The binder in this story covers a largely helical face of a GGDEF domain-containing protein, along with the neighbouring loops and the start of the target's chain. That surface mixes aromatic side chains with charged and polar ones, and the binder, an 89-residue miniprotein, lays its own helices across it.

Target: MGDFLTANRKNDAVVSVCQDNEHNTILISALNSAAERLLKYKKEALLNKPLTNILSTLVVDHIKHNLEYTESGHDLLDVLSRIINFSLIDSTGKSFYAKIKVFRTLQLTPNKINYELLIRDISMSHKLRVFRTEYLKGTRHKNHNLFGILNHDSTVLELQIVLNFALKHQMNLIIGMIGLEEANSTLTIETLKVIIEHFYKNCRADDLIGYTCENKILFILLDCDTHHVIERIYYATNTQLQKRKLPNASIAYSLQNSNSVEPDSVKLIEQLKTSLLQIDQGFFKVD

Starting binder: GDEETKKAVDYIVENTADPKEGKFQLIDLFLFVAKEEGIDGQLFYANLEESGELDDLWEFSKRVKDPEKRLKKFKKLFDKIKKLVEEES

Folding the sequences together gives this model.
Amino acid sequence: MGDFLTANRKNDAVVSVCQDNEHNTILISALNSAAERLLKYKKEALLNKPLTNILSTLVVDHIKHNLEYTESGHDLLDVLSRIINFSLIDSTGKSFYAKIKVFRTLQLTPNKINYELLIRDISMSHKLRVFRTEYLKGTRHKNHNLFGILNHDSTVLELQIVLNFALKHQMNLIIGMIGLEEANSTLTIETLKVIIEHFYKNCRADDLIGYTCENKILFILLDCDTHHVIERIYYATNTQLQKRKLPNASIAYSLQNSNSVEPDSVKLIEQLKTSLLQIDQGFFKVD
Amino acid sequence: GDEETKKAVDYIVENTADPKEGKFQLIDLFLFVAKEEGIDGQLFYANLEESGELDDLWEFSKRVKDPEKRLKKFKKLFDKIKKLVEEES
Repeated sequence: MGDFLTANRKNDAVVSVCQDNEHNTILISALNSAAERLLKYKKEALLNKPLTNILSTLVVDHIKHNLEYTESGHDLLDVLSRIINFSLIDSTGKSFYAKIKVFRTLQLTPNKINYELLIRDISMSHKLRVFRTEYLKGTRHKNHNLFGILNHDSTVLELQIVLNFALKHQMNLIIGMIGLEEANSTLTIETLKVIIEHFYKNCRADDLIGYTCENKILFILLDCDTHHVIERIYYATNTQLQKRKLPNASIAYSLQNSNSVEPDSVKLIEQLKTSLLQIDQGFFKVD
Repeated sequence: GDEETKKAVDYIVENTADPKEGKFQLIDLFLFVAKEEGIDGQLFYANLEESGELDDLWEFSKRVKDPEKRLKKFKKLFDKIKKLVEEES
């Protein structure tokens, strides 16, 4: 059981706040350890402090403007849901971009509304976009197939870009390849559609999916280091395939971390493909 | 054991605000416990999904702050799914 907690997918940075409409304050009431690491604050330094202490001036002005427009007190959920990208400030004064989802918790007091703010640092997504642009040295765009996922050449290229980026920035990756249990060419297109649909339901928006030759699908889980996600993806995918009486899929996967030297997307794809050919049924870690 | 499962349920519920992510972590915990009990993971997942009861467990756990009550609800669902899997075997 202790292994479960340590091997689980990275927990969200959560900041709890209380909006007090009587005193017109929004105070931080709790932080989890992930929020302390992201914001570089000890929780004691932020408890009972204004939420504005971690927000840029632009975001602060937006919140104040929208709250002042409402005479009856404004719901922080509505105000924050209209902001696409937040600029946050950590304890060192360094700004970073984040995506925030706001959840209202149970309200026990009429004038005090409690919220949980899920904070996801998207600075790494921005850095990856810049890195990709520099790597490509041009205007070549990602090419997608008819299913809306990367075609083979783009998959190989994107995998190489992400592997190089992850090494430079010490980002953990899971690289997985889904292969069909048996080659049934008449059902292959329907099977691929099911796999792609369920991948999008079981992944983050930043994770990548692409087609490789021979009816294989490669996926890249960014900032991920736990095999529990693979197990869930395997069971979820095959549950849906079985409901539709389609052949089961198998998964080969690799954990990539900062200890990798000279990552090679072509070699990794071949290792995953070779592992899939040797698997009778199931999911298997390649190393 | 029961004490570690209780801690895991409590940790997930207290540290995850997004219901989608929280339910994913609860599924991962269900599958972990099922594996420890030698229960087929594919059959367990399929029956858990079909039951449609994960949402109720999540909502109950967010509303009810008592770790013992959270564990009891978790185990009730676990035992229900375990029985369904055994009936299919």

Every structure and binding effect here comes from computation, and none has been measured in the lab. Each mutant is built on and compared with the best design so far, called the reference. Mutations are always in the binder, and target residues are labelled as such.

What happens with L31I and E36P? Both sit in helix 2, where L31 rests against target Y235 and E36 only grazes target M1.

Result: Predicted affinity falls sharply, and the model cannot place the binder reliably. Proline may disrupt the helix, or isoleucine may fit poorly against the tyrosine.

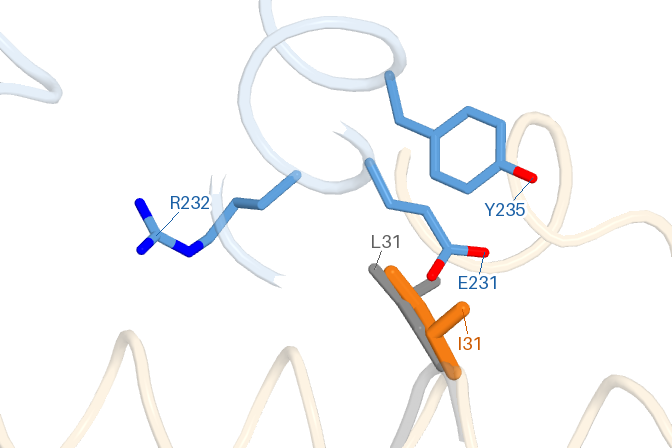
L31I overlaid on the reference pose near target E231, R232 and Y235, with the old side chain gray, the new one orange and target residues blue. The close-ups each come from a single predicted structure, whose polar contacts are dashed; a bond that most other predictions lack is treated as absent in the text.

How about D28L with Q42N? D28, in helix 2, touches target F4 and H228 and forms a salt bridge with target R232. Q42, in helix 3, hydrogen-bonds to target T239 and the backbone of target Y235.

Result: By the model, this mutant is far less likely to bind, and its pose is uncertain. Leucine cannot form a salt bridge, and the shorter asparagine may not reach glutamine's partners. Either could be responsible.

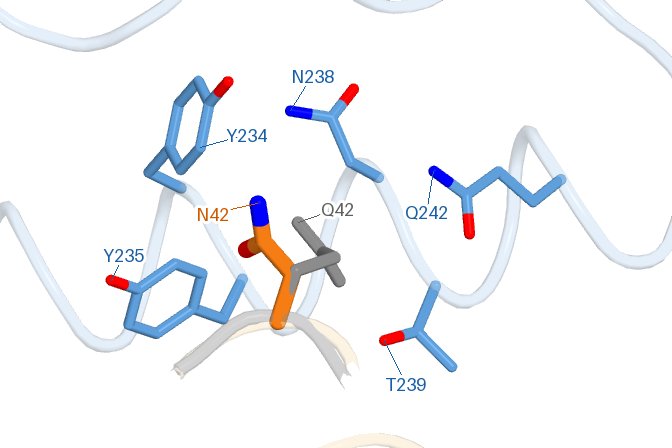
Q42N overlaid on the reference pose, beside target Y235, N238 and T239.

What does D28Q do alone? It replaces the partner of target R232 with a longer, neutral, polar side chain.

Result: Predicted affinity drops steeply, with no dependable pose. Polarity is apparently not enough here, so aspartate's charge, its compact size or both probably matter.

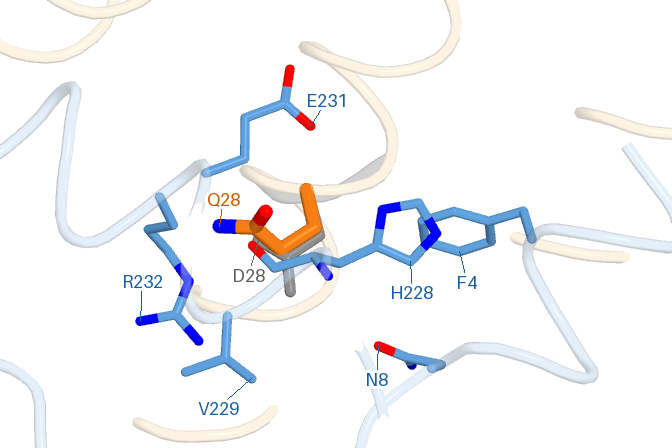
D28Q overlaid on the reference pose, among target F4, H228 and R232.

And Y45F? In helix 3, Y45 lies against target Y235, A236 and T239, and the mutation removes just its hydroxyl.

Result: The model finds binding much less likely and settles on no clear arrangement. The hydroxyl has no identified hydrogen bond to the target, so the contacts leave this unexplained.

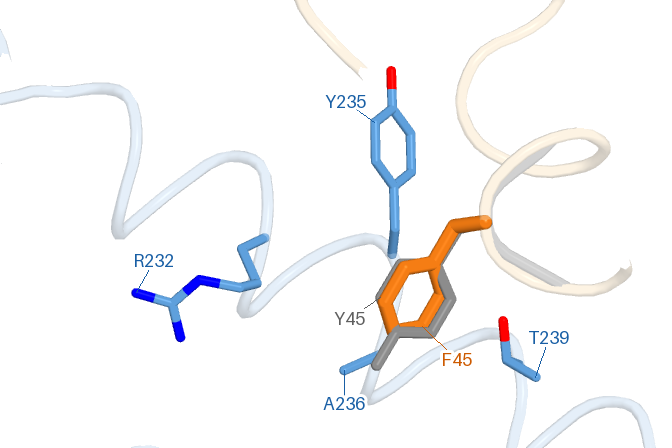
Y45F overlaid on the reference pose, near target Y235, A236 and T239.

What comes of D10N and F24W together? D10, in helix 1, has no lasting target contact, while F24, in helix 2, leans on target N202 and R232.

Result: Predicted affinity rises, and this mutant becomes the reference. W24 keeps phenylalanine's contacts, reaches target K201 and C203, and hydrogen-bonds to the K201 backbone. Elsewhere, binder I12 meets target F4, and binder E21 pairs with target R120, though it also nears the like-charged target D12. The larger ring and its NH donor plausibly help, but N10, still without steady contacts, could contribute too.

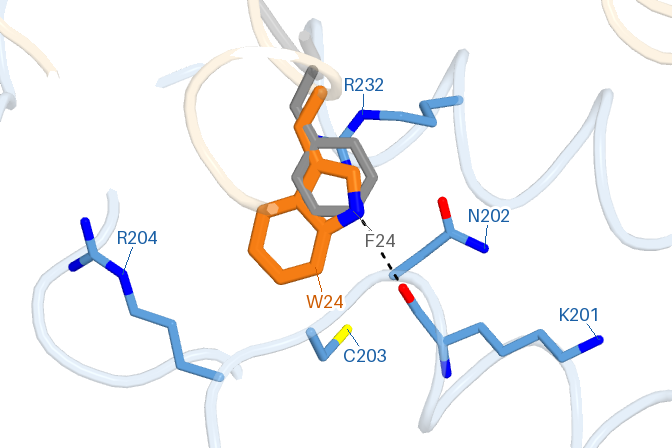
F24W beside target K201, N202, C203 and R232.

What about I12V with D28W? I12, in helix 1, now touches target F4, as does D28 alongside its salt bridge.

Result: A large fall in predicted affinity leaves the pose unresolved. Tryptophan brings bulk and no charge to position 28, consistent with the D28Q result, although the smaller valine may also cost something.

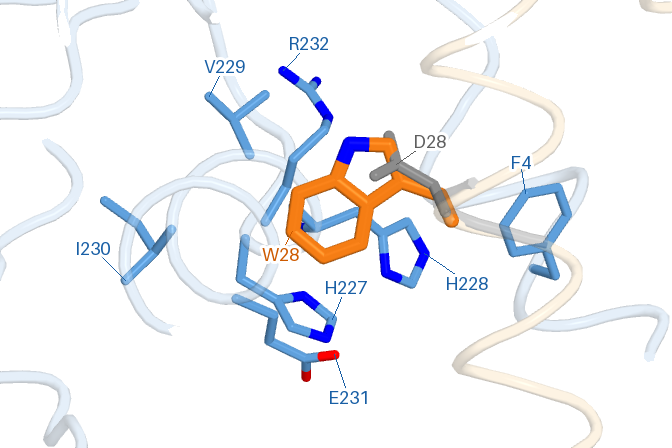
D28W overlaid on the reference pose, near target F4, H228 and R232.

How does I27L fare? I27, in helix 2, presses against target R232, and leucine is its isomer.

Result: The mutant is far less likely to bind, by the model, which offers no trustworthy pose. With size and hydrophobicity nearly unchanged, the position of the side-chain branch may be what matters.

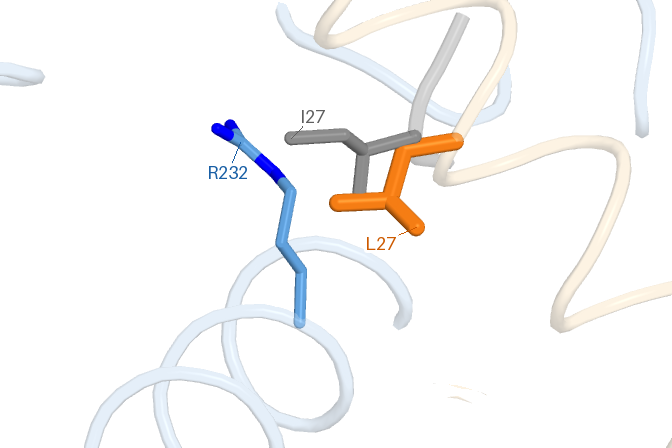
I27L next to target R232.

What if K20F is paired with E21R? Early in helix 2, K20 brushes target Y200, K201 and C203. E21 sits near target D12 and forms salt bridges with target R120 and R204.

Result: Predicted affinity plunges, and the binder's placement becomes doubtful. An arginine facing target arginines probably turns attraction into repulsion, though the effect of F20 cannot be separated out.

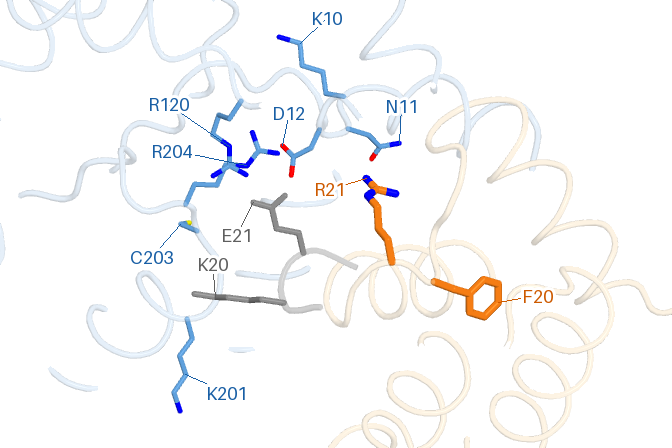
K20F and E21R overlaid on the reference pose, near target D12, R120, K201 and R204.

What does L43K do? L43 belongs to helix 3 and makes no steady contact with the target.

Result: The model rates this mutant more likely to bind, so K43 joins the reference. The lysine makes no steady contact either, and the interface offers no explanation. An effect on the binder's own fold or charge is possible.

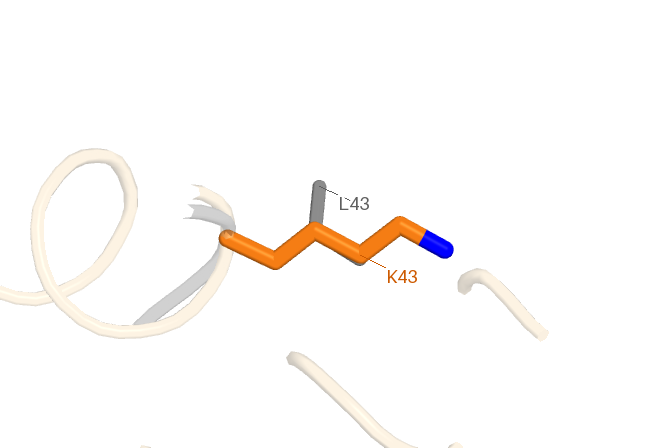
L43K, with no target residue close enough to be drawn.

How do D28F and Y45I behave together? They replace the partner of target R232 and the ring lying on target Y235, A236 and T239.

Result: Binding becomes much less likely in the model, and no convincing complex emerges. Both positions have already proved sensitive alone, so either mutation might suffice.

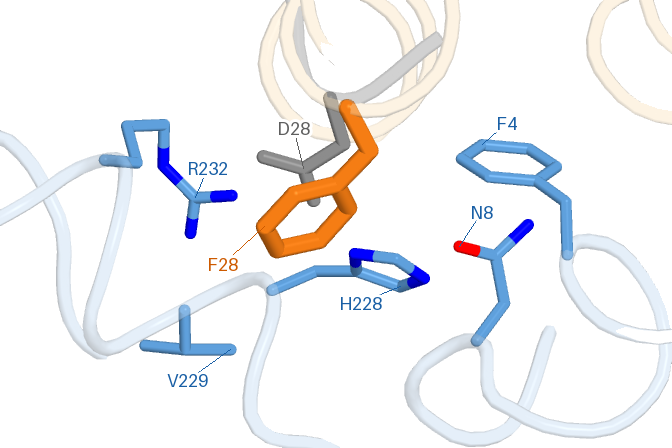
D28F overlaid on the reference pose, among target F4, H228 and R232.

And E50I? In the reference, this helix 3 glutamate forms a salt bridge with target K243.

Result: Predicted affinity falls, though less severely than with D28Q. I50 holds no steady target contact, so the lost charge pair is the likely cause.

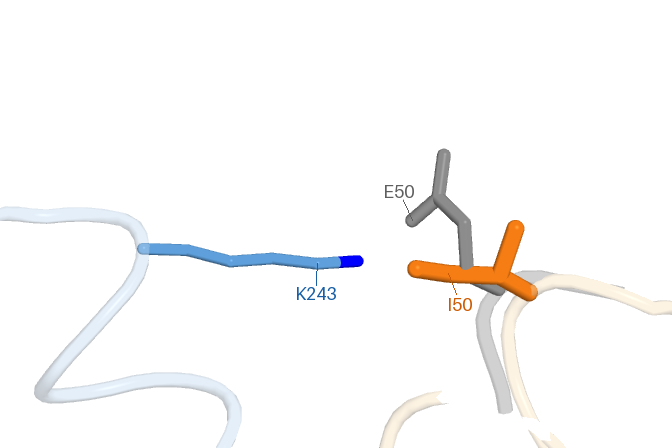
E50I near target K243.

What about D28L with Y45M? Leucine replaces the aspartate at target R232, and flexible methionine replaces the ring on target Y235.

Result: There is a steep loss of predicted affinity, with no reliable pose. As before, the missing charge, the missing tyrosine or both could account for it.

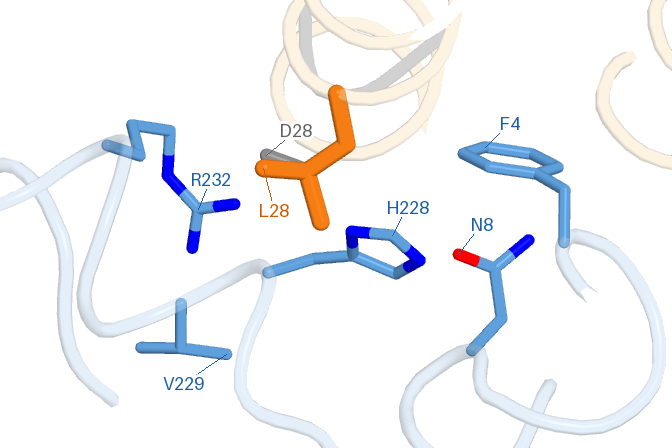
D28L overlaid on the reference pose, close to target F4, H228 and R232.

What follows from K7W and W24N? K7, in helix 1, lightly touches target L5. W24 spreads over target K201 through R204 and R232.

Result: Predicted affinity is far lower. W7 packs against target L5, and binder K20 gains contacts with target Y200, K201 and C203. N24 still hydrogen-bonds to the target K201 backbone and touches target R232, but loses the packing along the loop. This suggests that the ring's broad surface matters beyond its hydrogen bond, although W7 may share the blame.

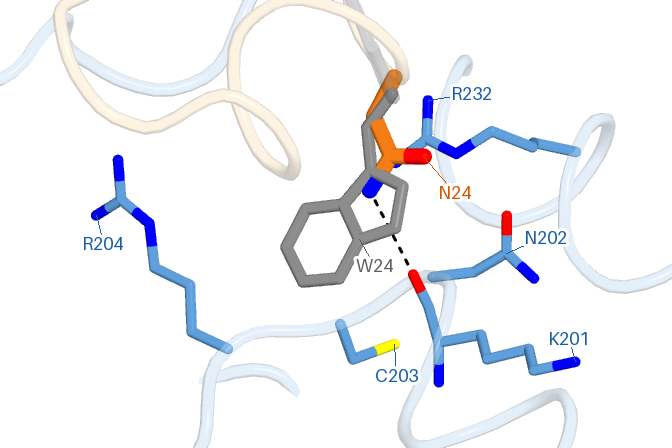
W24N beside target K201 through R204 and R232.

How about N15Q with Q25R? N15, in helix 1, touches target N11 and hydrogen-bonds to target N32. Q25, in helix 2, hydrogen-bonds to target N11.

Result: Predicted affinity rises, and both mutations enter the reference. Q15 and R25 keep their contacts with target N11. The bond to target N32 goes, but the backbones of binder Q15, A17 and D18 now hydrogen-bond to target D12. A closer fit along this loop may explain the gain, which cannot be assigned to either mutation.

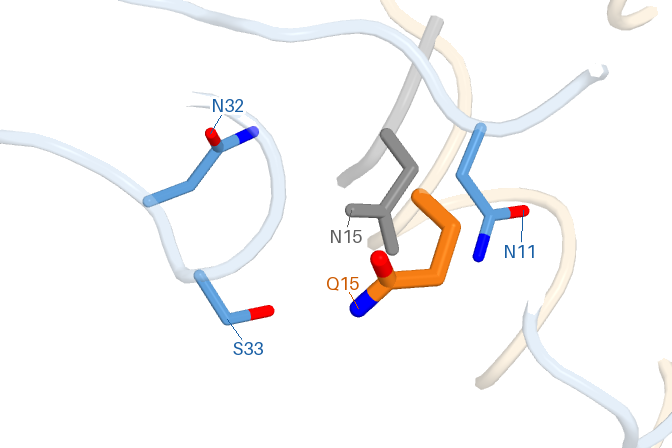
N15Q near target N11, N32 and S33.

What do Y11I and R25I do? Binder Y11, in helix 1, covers target F4, L5 and T6 and hydrogen-bonds to the target A7 backbone. Both Y11 and R25 hydrogen-bond to target N11.

Result: Predicted affinity stays about level, and the reference is unchanged. I11 touches only target L5, I25 meets target F4, and binder K7 loses its contact with target L5. New hydrophobic packing may offset the lost hydrogen bonds.

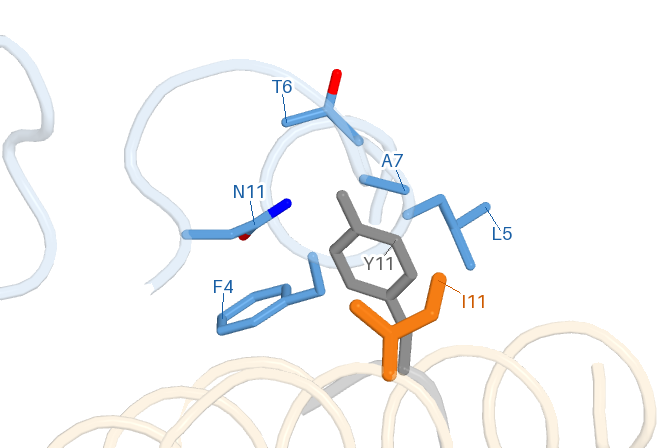
Y11I beside target F4, L5, T6, A7 and N11.

The best design overall carries D10N, N15Q, F24W, Q25R and L43K. Its modelled interface is confident, and its predicted affinity is far above that of the start.

Final binder: GDEETKKAVNYIVEQTADPKEGKWRLIDLFLFVAKEEGIDGQKFYANLEESGELDDLWEFSKRVKDPEKRLKKFKKLFDKIKKLVEEES

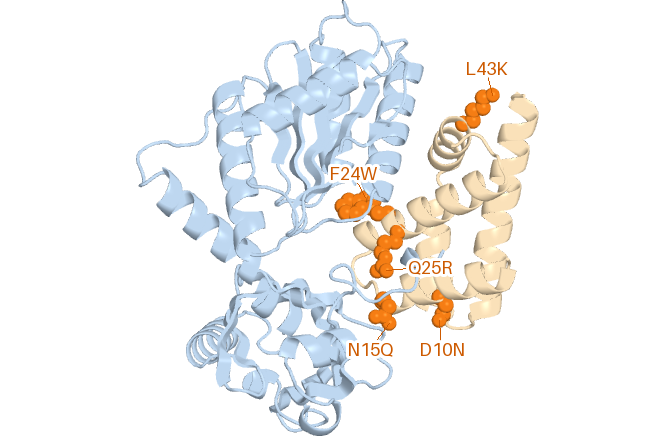
The final complex, with the target pale blue, the binder pale orange and side chains that differ from the start as orange spheres.

For this target, the predictions favor a binder that surrounds target R232 with a compact acid at position 28, isoleucine at 27 and a broad aromatic at 24, where tryptophan also reaches the target's K201 loop. They favor tyrosine at 45 against target Y235 and glutamate at 50 facing target K243. E21, L31 and Q42 look worth keeping, though each was changed only in a pair.

Positions 11 and 25 appear more forgiving, at least when changed together, and lysine is preferred to leucine at 43, away from the interface. The model argues against neutral or bulky replacements for D28, probably against a positive charge facing target R120 and R204, and against assuming that swaps as modest as I27L or Y45F are harmless.